Substitutions in a minibinder against 5-carboxymethyl-2-hydroxymuconate isomerase

The target is bacterial 5-carboxymethyl-2-hydroxymuconate isomerase.

Target sequence: MPHLILEGPTDFSSAVTGIHTEARRWGRAVLKTEGWWSRSDAGALLFEGVIVEFSRALHPLALVAPHHGDTSVRLWPYIDIERTHAVQRWLALIAADLQNGGAGVLKKTNIPDEILHGLEFKKGHVLSSGVRRPYA

Starting binder sequence: MKKENVLKALKIMMEAGGPPHAGDFIPQKGANEKSMAKKLKKIAKKMPDLTKEQKKELAKLLK

Predicted complex (target, then binder):
Amino acid sequence: MPHLILEGPTDFSSAVTGIHTEARRWGRAVLKTEGWWSRSDAGALLFEGVIVEFSRALHPLALVAPHHGDTSVRLWPYIDIERTHAVQRWLALIAADLQNGGAGVLKKTNIPDEILHGLEFKKGHVLSSGVRRPYA
Amino acid sequence: MKKENVLKALKIMMEAGGPPHAGDFIPQKGANEKSMAKKLKKIAKKMPDLTKEQKKELAKLLK
Repeated sequence: MPHLILEGPTDFSSAVTGIHTEARRWGRAVLKTEGWWSRSDAGALLFEGVIVEFSRALHPLALVAPHHGDTSVRLWPYIDIERTHAVQRWLALIAADLQNGGAGVLKKTNIPDEILHGLEFKKGHVLSSGVRRPYA
Repeated sequence: MKKENVLKALKIMMEAGGPPHAGDFIPQKGANEKSMAKKLKKIAKKMPDLTKEQKKELAKLLK
């Protein structure tokens, strides 16, 4: 399951101020965060996305919640959609957007570096541009 | 689709298999109850933590 861990707890009311809802292109894919839902106890965010690639639309959900003192950003399970590179990129864009609103640095992720390339995360351990420096 | 039905459906699903702490989901910028209801129908078929009664209620709420 694709996920990212952001260091420390997140103030979700502040973090959502960093969310971009305009369509963003990535290669042949168009990635858009359509909107979100917040839990009244400030304990979760649920994001609706649309990913258009090859004239096909995917409609993922992303769940953002506390995770052992950190913050997890992950695809909500049980949605029967293909977990394409574009869907994973959209999840990473949510994490980067939350950082713009005050969420912590990227602590770890299982998303491949090739998918993260070109995303700037706040100072942390995984930066897309840094992974390719030895080769190119 | 009634907004209240989508909110009730989200509550059932989150209580069964979501993160801890009680709370209702509140739609925010760009949230779409009709779109969410379609997604929740698909999730209800696959979510293992739902009882038979919960699945039946979700089908009723998400008609």

All structures and binding outcomes here are computed predictions, not measurements.

1. P27F+E33V changes a strand proline and a helix 2 glutamate in the binder, both resting on the target's Trp37. We'd expect this variant to bind more weakly than the parent sequence, meaning the best design so far. Phe27 keeps the contact while Val33 hardly reaches the indole, so poorer coverage of that ring may be the cost.

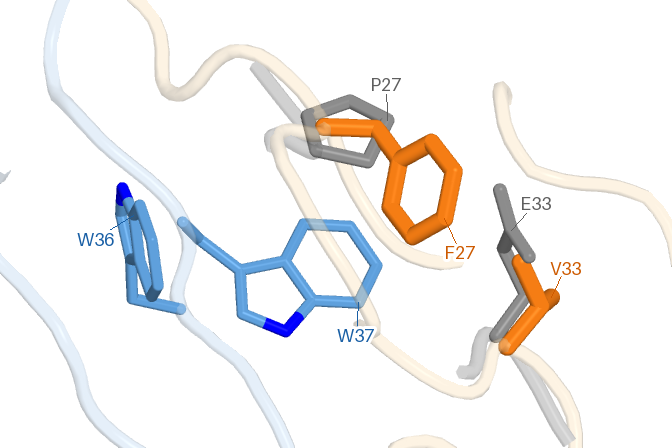
P27F+E33V near target Trp36 and Trp37, with old side chains gray, new ones orange and target residues blue. Only one of the repeated predictions is pictured each time, with dashes for its possible hydrogen bonds; some don't hold up in repeat predictions, and the text doesn't count them.

2. F25I+A31Y replaces the strand's Phe25, which lies against target Trp37, Ser38, Arg39, Ala44 and Leu46, and a loop alanine touching Trp37. The pair is expected to weaken the complex. Tyr31 still meets target Trp37, but Ile25 reaches only Trp37 and Arg39, and binder Asn32 loses its backbone hydrogen bond to target Glu48. Reduced packing or a crowded loop could be responsible.

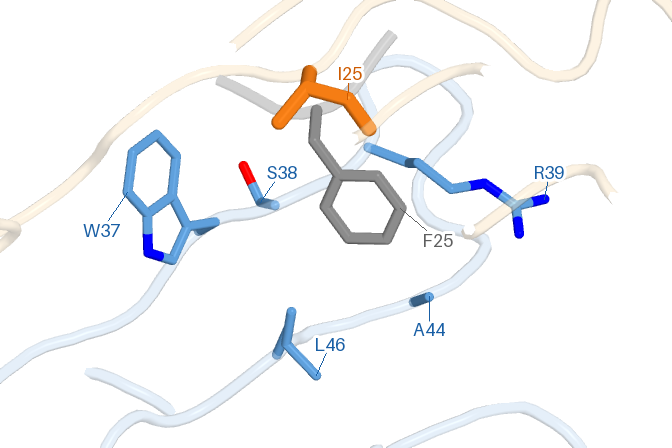
F25I among target Trp37, Arg39, Ala44 and Leu46.

3. F25L+P27Y alters two strand residues that share the target's Trp37. What it produces is weaker predicted binding. Tyr27 stays on the indole, but Leu25 retains only target Ser38 and Arg39, and the hydrogen bonds to target Glu48 disappear. Either loss could matter.

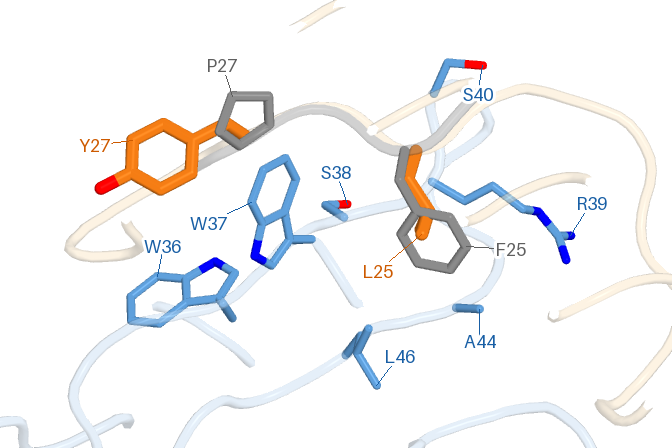
F25L+P27Y beside target Trp37, Ser38 and Arg39.

4. I26F+A31E changes Ile26, which pairs its backbone with target Ser38 and leans on Ser40, and the loop alanine on target Trp37. Predicted affinity falls sharply. No reliable bound arrangement emerges, so contacts cannot tell us why.

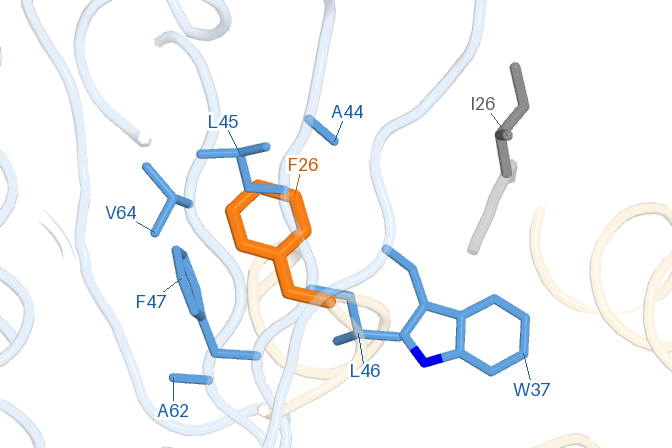
I26F overlaid on the parent's pose, near target Trp37, Leu45 and Leu46.

5. F25D+I43Q replaces the strand phenylalanine and helix 2's Ile43, which contacts target Trp76, Tyr78 and Ile79. For binding, this is predicted to be strongly detrimental. The binder's placement becomes uncertain, plausibly because two hydrophobic contacts turn polar at once.

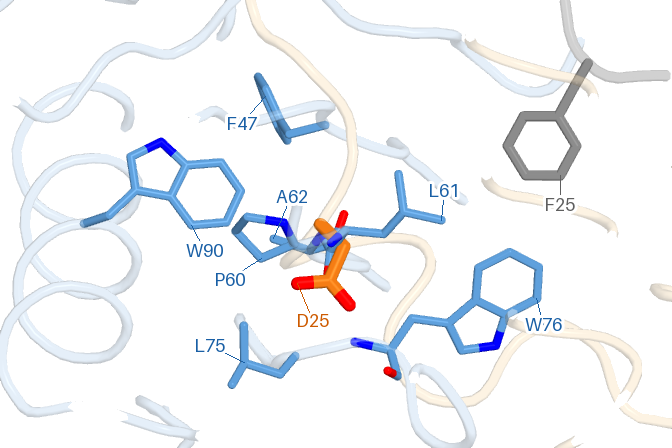
F25D superposed on the parent's pose, with target Phe47, Leu61 and Trp76.

6. F25K changes only the phenylalanine lying between target Trp37, Arg39 and Leu46. Introducing it greatly lowers computed affinity and leaves no trustworthy pose. Burying a charge on this largely nonpolar patch is probably too costly, which would fit the aspartate design too.

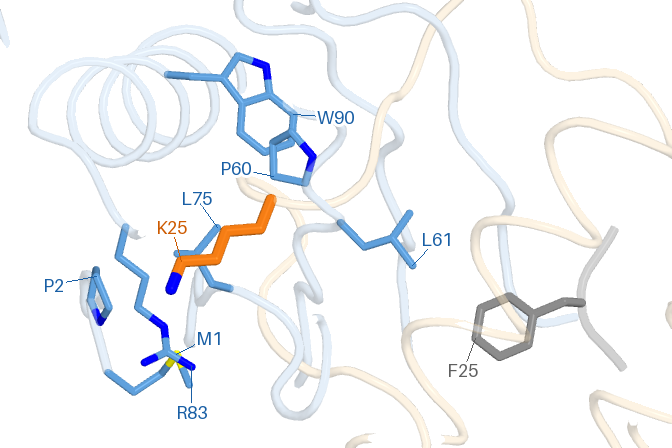
F25K overlaid on the parent's pose, with target Pro60, Leu61 and Leu75.

7. M36V+K46S alters helix 2, where Met36 spans target Trp37, Leu46, Glu48 and Leu61, and Lys46 forms a salt bridge with target Asp80. We'd expect weaker binding than the parent sequence's. On the target, Val36 reaches only Trp37 and Ser46 merely grazes Tyr78. Both side chains look too short, though their effects cannot be separated.

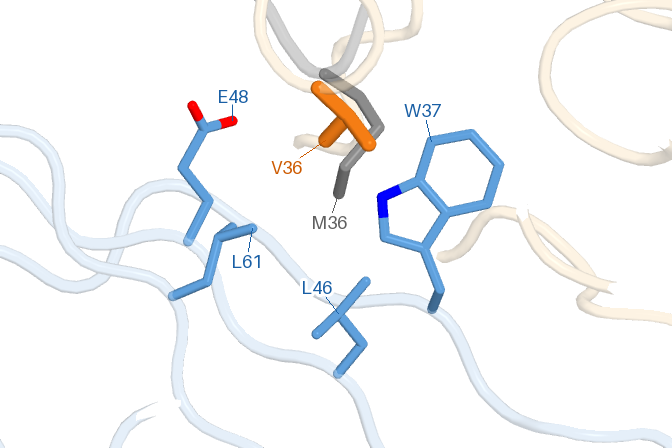
M36V facing target Trp37, Leu46, Glu48 and Leu61.

8. F25V+Q28S changes the strand phenylalanine and Gln28, which pairs with the backbone of target Trp36 and hydrogen-bonds to Ser38. This is expected to leave the complex about as stable. Val25 touches only target Trp37, while Ser28 and Ile26 add hydrogen bonds to target Trp36 and Ser38, respectively. These may offset the lost packing, so a ring at position 25 appears dispensable in this combination.

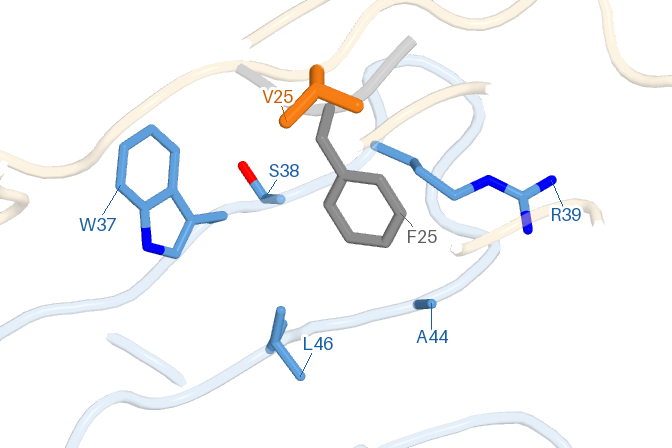
F25V beside target Trp37, Arg39 and Leu46.

9. K46I+P48F replaces the lysine paired with target Asp80 and a loop proline resting on target Tyr78. The predicted result is much weaker binding, with no dependable model of the complex. Losing the salt bridge or the proline's rigidity could contribute.

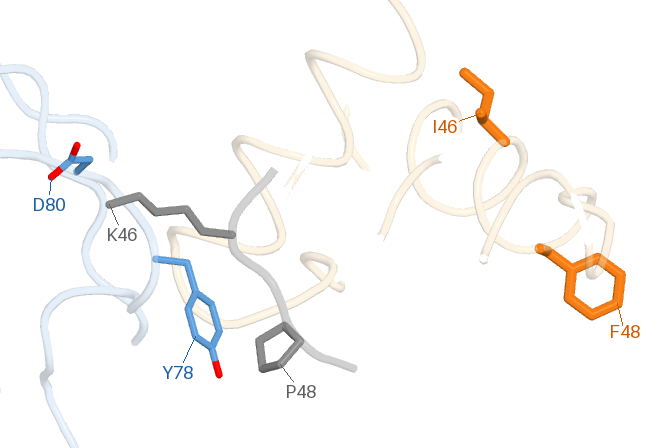
K46I+P48F superposed on the parent's pose, near target Tyr78 and Asp80.

10. A31K+S35R changes the alanine on target Trp37 and a helix 2 serine hydrogen-bonded to target Glu48. The variant's modelled affinity decreases. Lys31 keeps its contact and Arg35 forms a salt bridge with Glu48, but binder Asn32 loses its bond to that glutamate and the strand sheds some packing. The longer side chains may unsettle their neighbours.

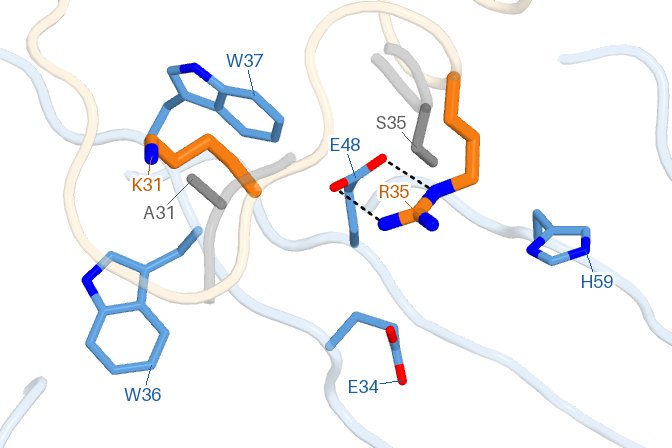
A31K+S35R near target Trp37 and Glu48.

11. L7T+E33L changes one residue in each of helices 1 and 2, both contacting target Trp37. As far as predicted binding goes, it is beneficial, and this becomes the parent sequence. Thr7 only brushes the indole, Leu33 lies against it, and binder Leu10 gains target Leu46. Leucine probably suits an aromatic face better than glutamate does, though neither substitution is tested alone.

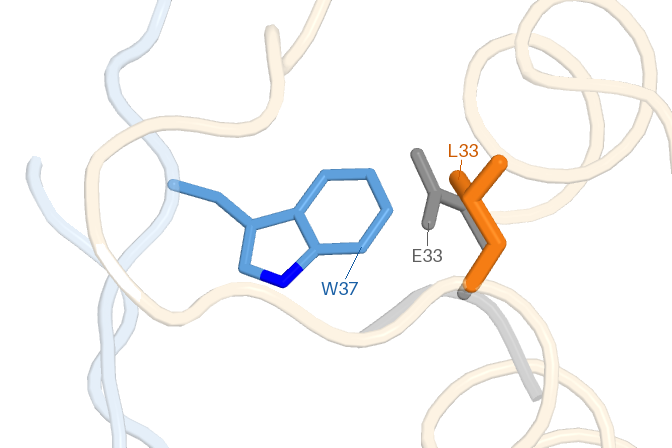
E33L against target Trp37.

12. M13I replaces a helix 1 methionine lying on target Trp76. Introducing it raises predicted affinity, and it is carried forward. Ile13 keeps that contact, while binder His21 and Phe25 now reach target Leu63 and a few other contacts lapse. The less flexible isoleucine may seat the binder more favorably.

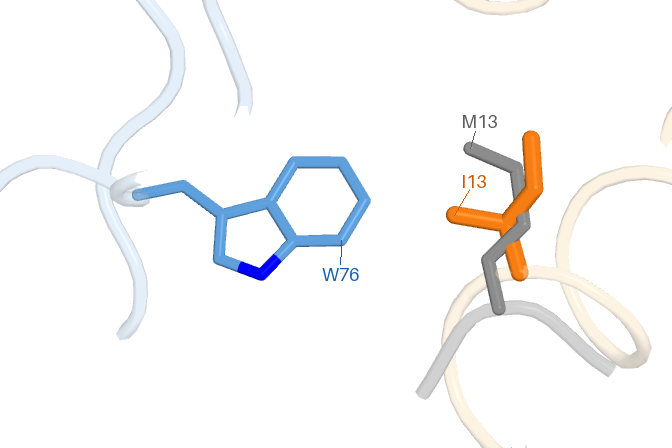
M13I against target Trp76.

13. L10A shortens the helix 1 leucine touching target Trp37 and Leu46. We'd expect far weaker binding than the parent sequence's. Ala10 makes no consistent target contact, suggesting that a methyl group leaves a gap in the hydrophobic center of the interface.

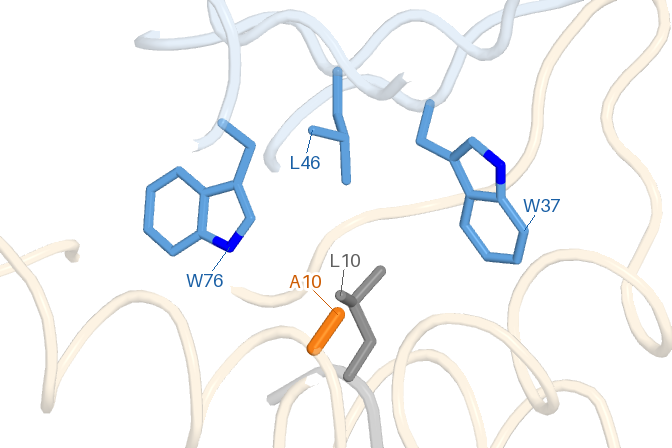
L10A near target Trp37, Leu46 and Trp76.

14. T7Y+P20E changes the threonine skimming target Trp37 and a loop proline whose backbone hydrogen-bonds to target Arg39. The complex is expected to be about as stable as before. Glu20 preserves the backbone bond, and Tyr7 gains packing on Trp37 as binder Val6 loses it, perhaps an even trade.

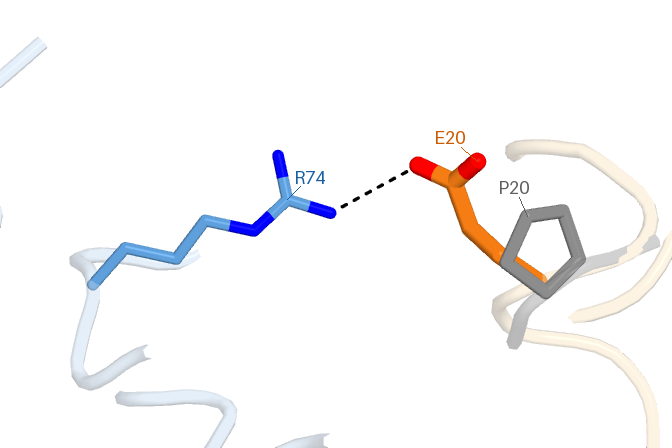
P20E near target Arg74.

15. H21F+D24T alters the loop, where His21 touches target Leu63 and Asp24 pairs its backbone with target Ser40. What it produces is essentially unaltered predicted binding. Both interactions survive, presumably because neither requires the original side chain.

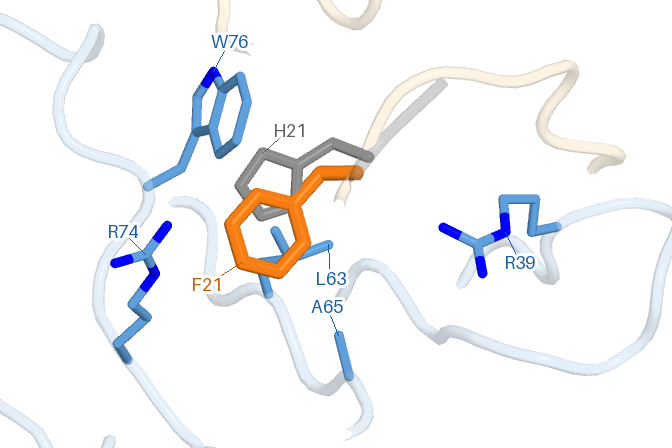
H21F near target Arg39, Leu63 and Ala65.

16. P19D+I43A replaces a loop proline that now has no stable target contact and the isoleucine on target Trp76 and Tyr78. Predicted affinity increases greatly, making this the parent sequence. Asp19 forms a salt bridge with target Arg74 and a hydrogen bond with Tyr78. Ala43 scarcely touches the target, but binder Leu10, Ile13 and Met14 gain target Trp76, Tyr78 and Leu63, respectively. The charge pair is an attractive explanation, although the smaller alanine may also let helix 1 settle closer.

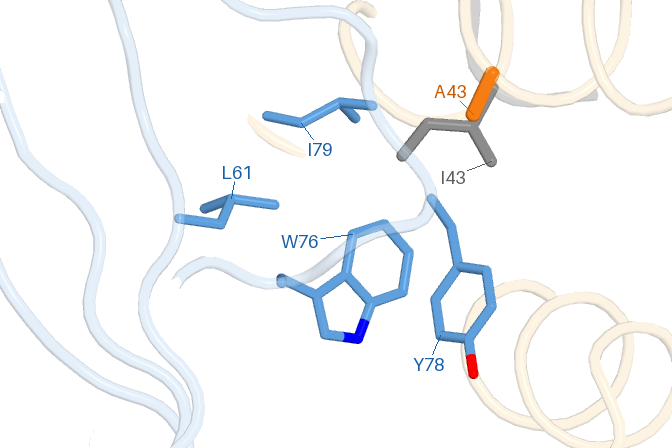
I43A beside target Trp76, Tyr78 and Ile79.

17. F25Y+I26V changes the phenylalanine, whose contacts now include target Leu45 and Leu63, and the isoleucine on target Ser38 and Ser40. For binding, the pair is predicted to be neutral. Tyr25 retains most of the ring's packing and Val26 keeps the backbone pairing, which apparently suffices.

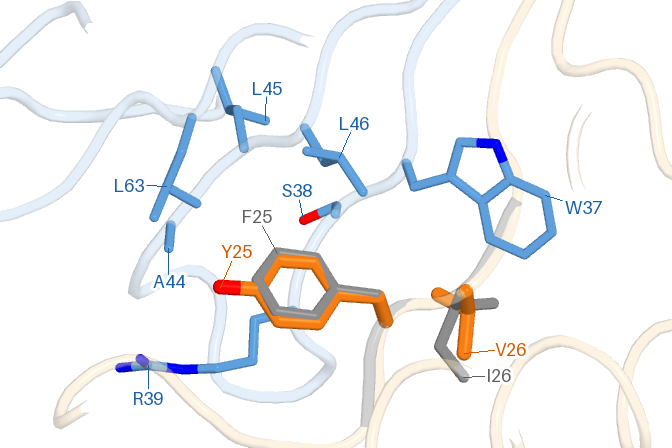
F25Y+I26V among target Trp37, Ser38, Arg39 and Leu46.

18. H21N+Q28E replaces the histidine now against target Leu63, Ala65 and Pro66, and the glutamine running along target Trp36 to Ser38. Introducing both keeps computed affinity about level. Asn21 packs only against Ala65 but retains a backbone bond to target Arg39, while Glu28 adds a hydrogen bond to Ser38. The gains and losses may cancel.

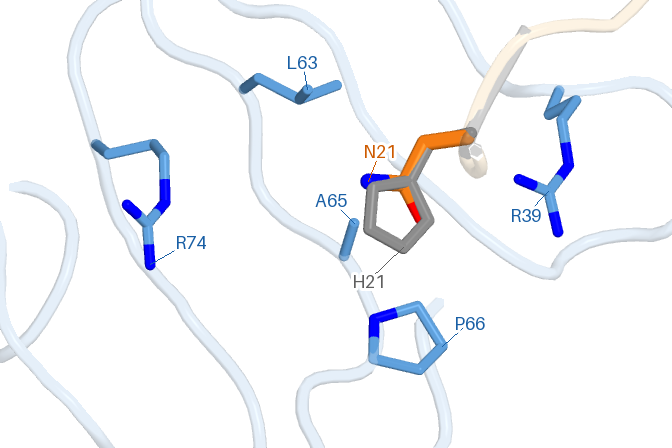
H21N near target Arg39, Leu63, Ala65 and Pro66.

19. I13F+M36W enlarges the isoleucine on target Trp76 and Tyr78 and the methionine on target Trp37, Glu48 and Leu61. We'd expect much weaker binding than the parent sequence's. Both rings keep those partners, and binder Trp36 even hydrogen-bonds to target Glu48, so the contacts explain this poorly. Binder Met14 does lose target Leu63 and Tyr78, which may signal crowding.

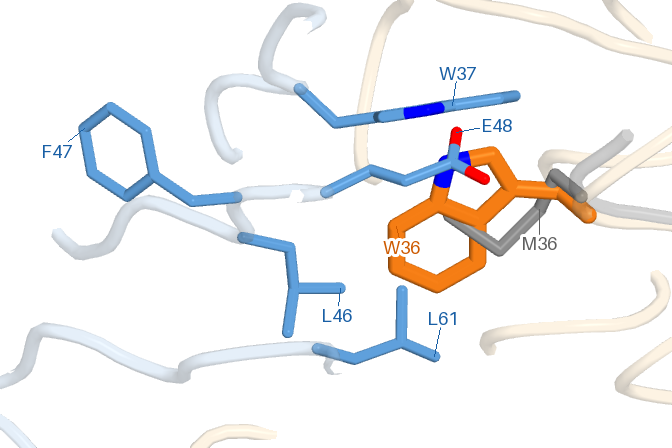
M36W facing target Trp37, Leu46, Glu48 and Leu61.

The best overall is design 16, which carries L7T+M13I+P19D+E33L+I43A and is predicted to bind far better than the starting sequence.

Final binder sequence: MKKENVTKALKIIMEAGGDPHAGDFIPQKGANLKSMAKKLKKAAKKMPDLTKEQKKELAKLLK

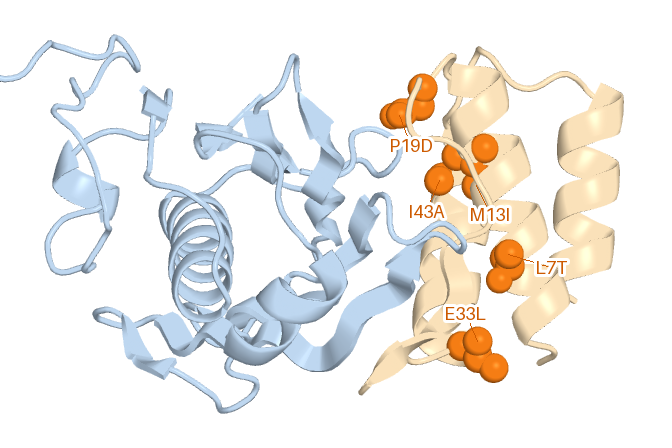
The final complex, with the target pale blue, the binder pale orange and side chains that differ from the start as orange spheres.

The predictions favor a binder that covers the target's Trp37, Trp76 and Tyr78 with medium-sized hydrophobic side chains: Leu10, Ile13 and Met14 from helix 1, and Leu33, Met36 and Leu40 from helix 2. Single substitutions directly support Leu10 and Ile13. Binder positions 24, 26, 28 and 29 pair their backbones with the target's Trp36 to Ser40 stretch, while Phe or Tyr at binder position 25 gives broad packing. Around this core, the models favor complementary charges, with binder Asp19 facing target Arg74 (tested only alongside a small Ala43) and binder Lys46 facing target Asp80. Binder positions 7, 20, 21, 24 and 28 appear tolerant.

The predictions argue against a charge at binder position 25 and against trimming Leu10 to alanine. Less certainly, because the substitutions come in pairs, they also disfavor larger residues at 31, aromatic rings at 13, 26, 27 or 36, and replacing Lys46 together with Met36 or Pro48.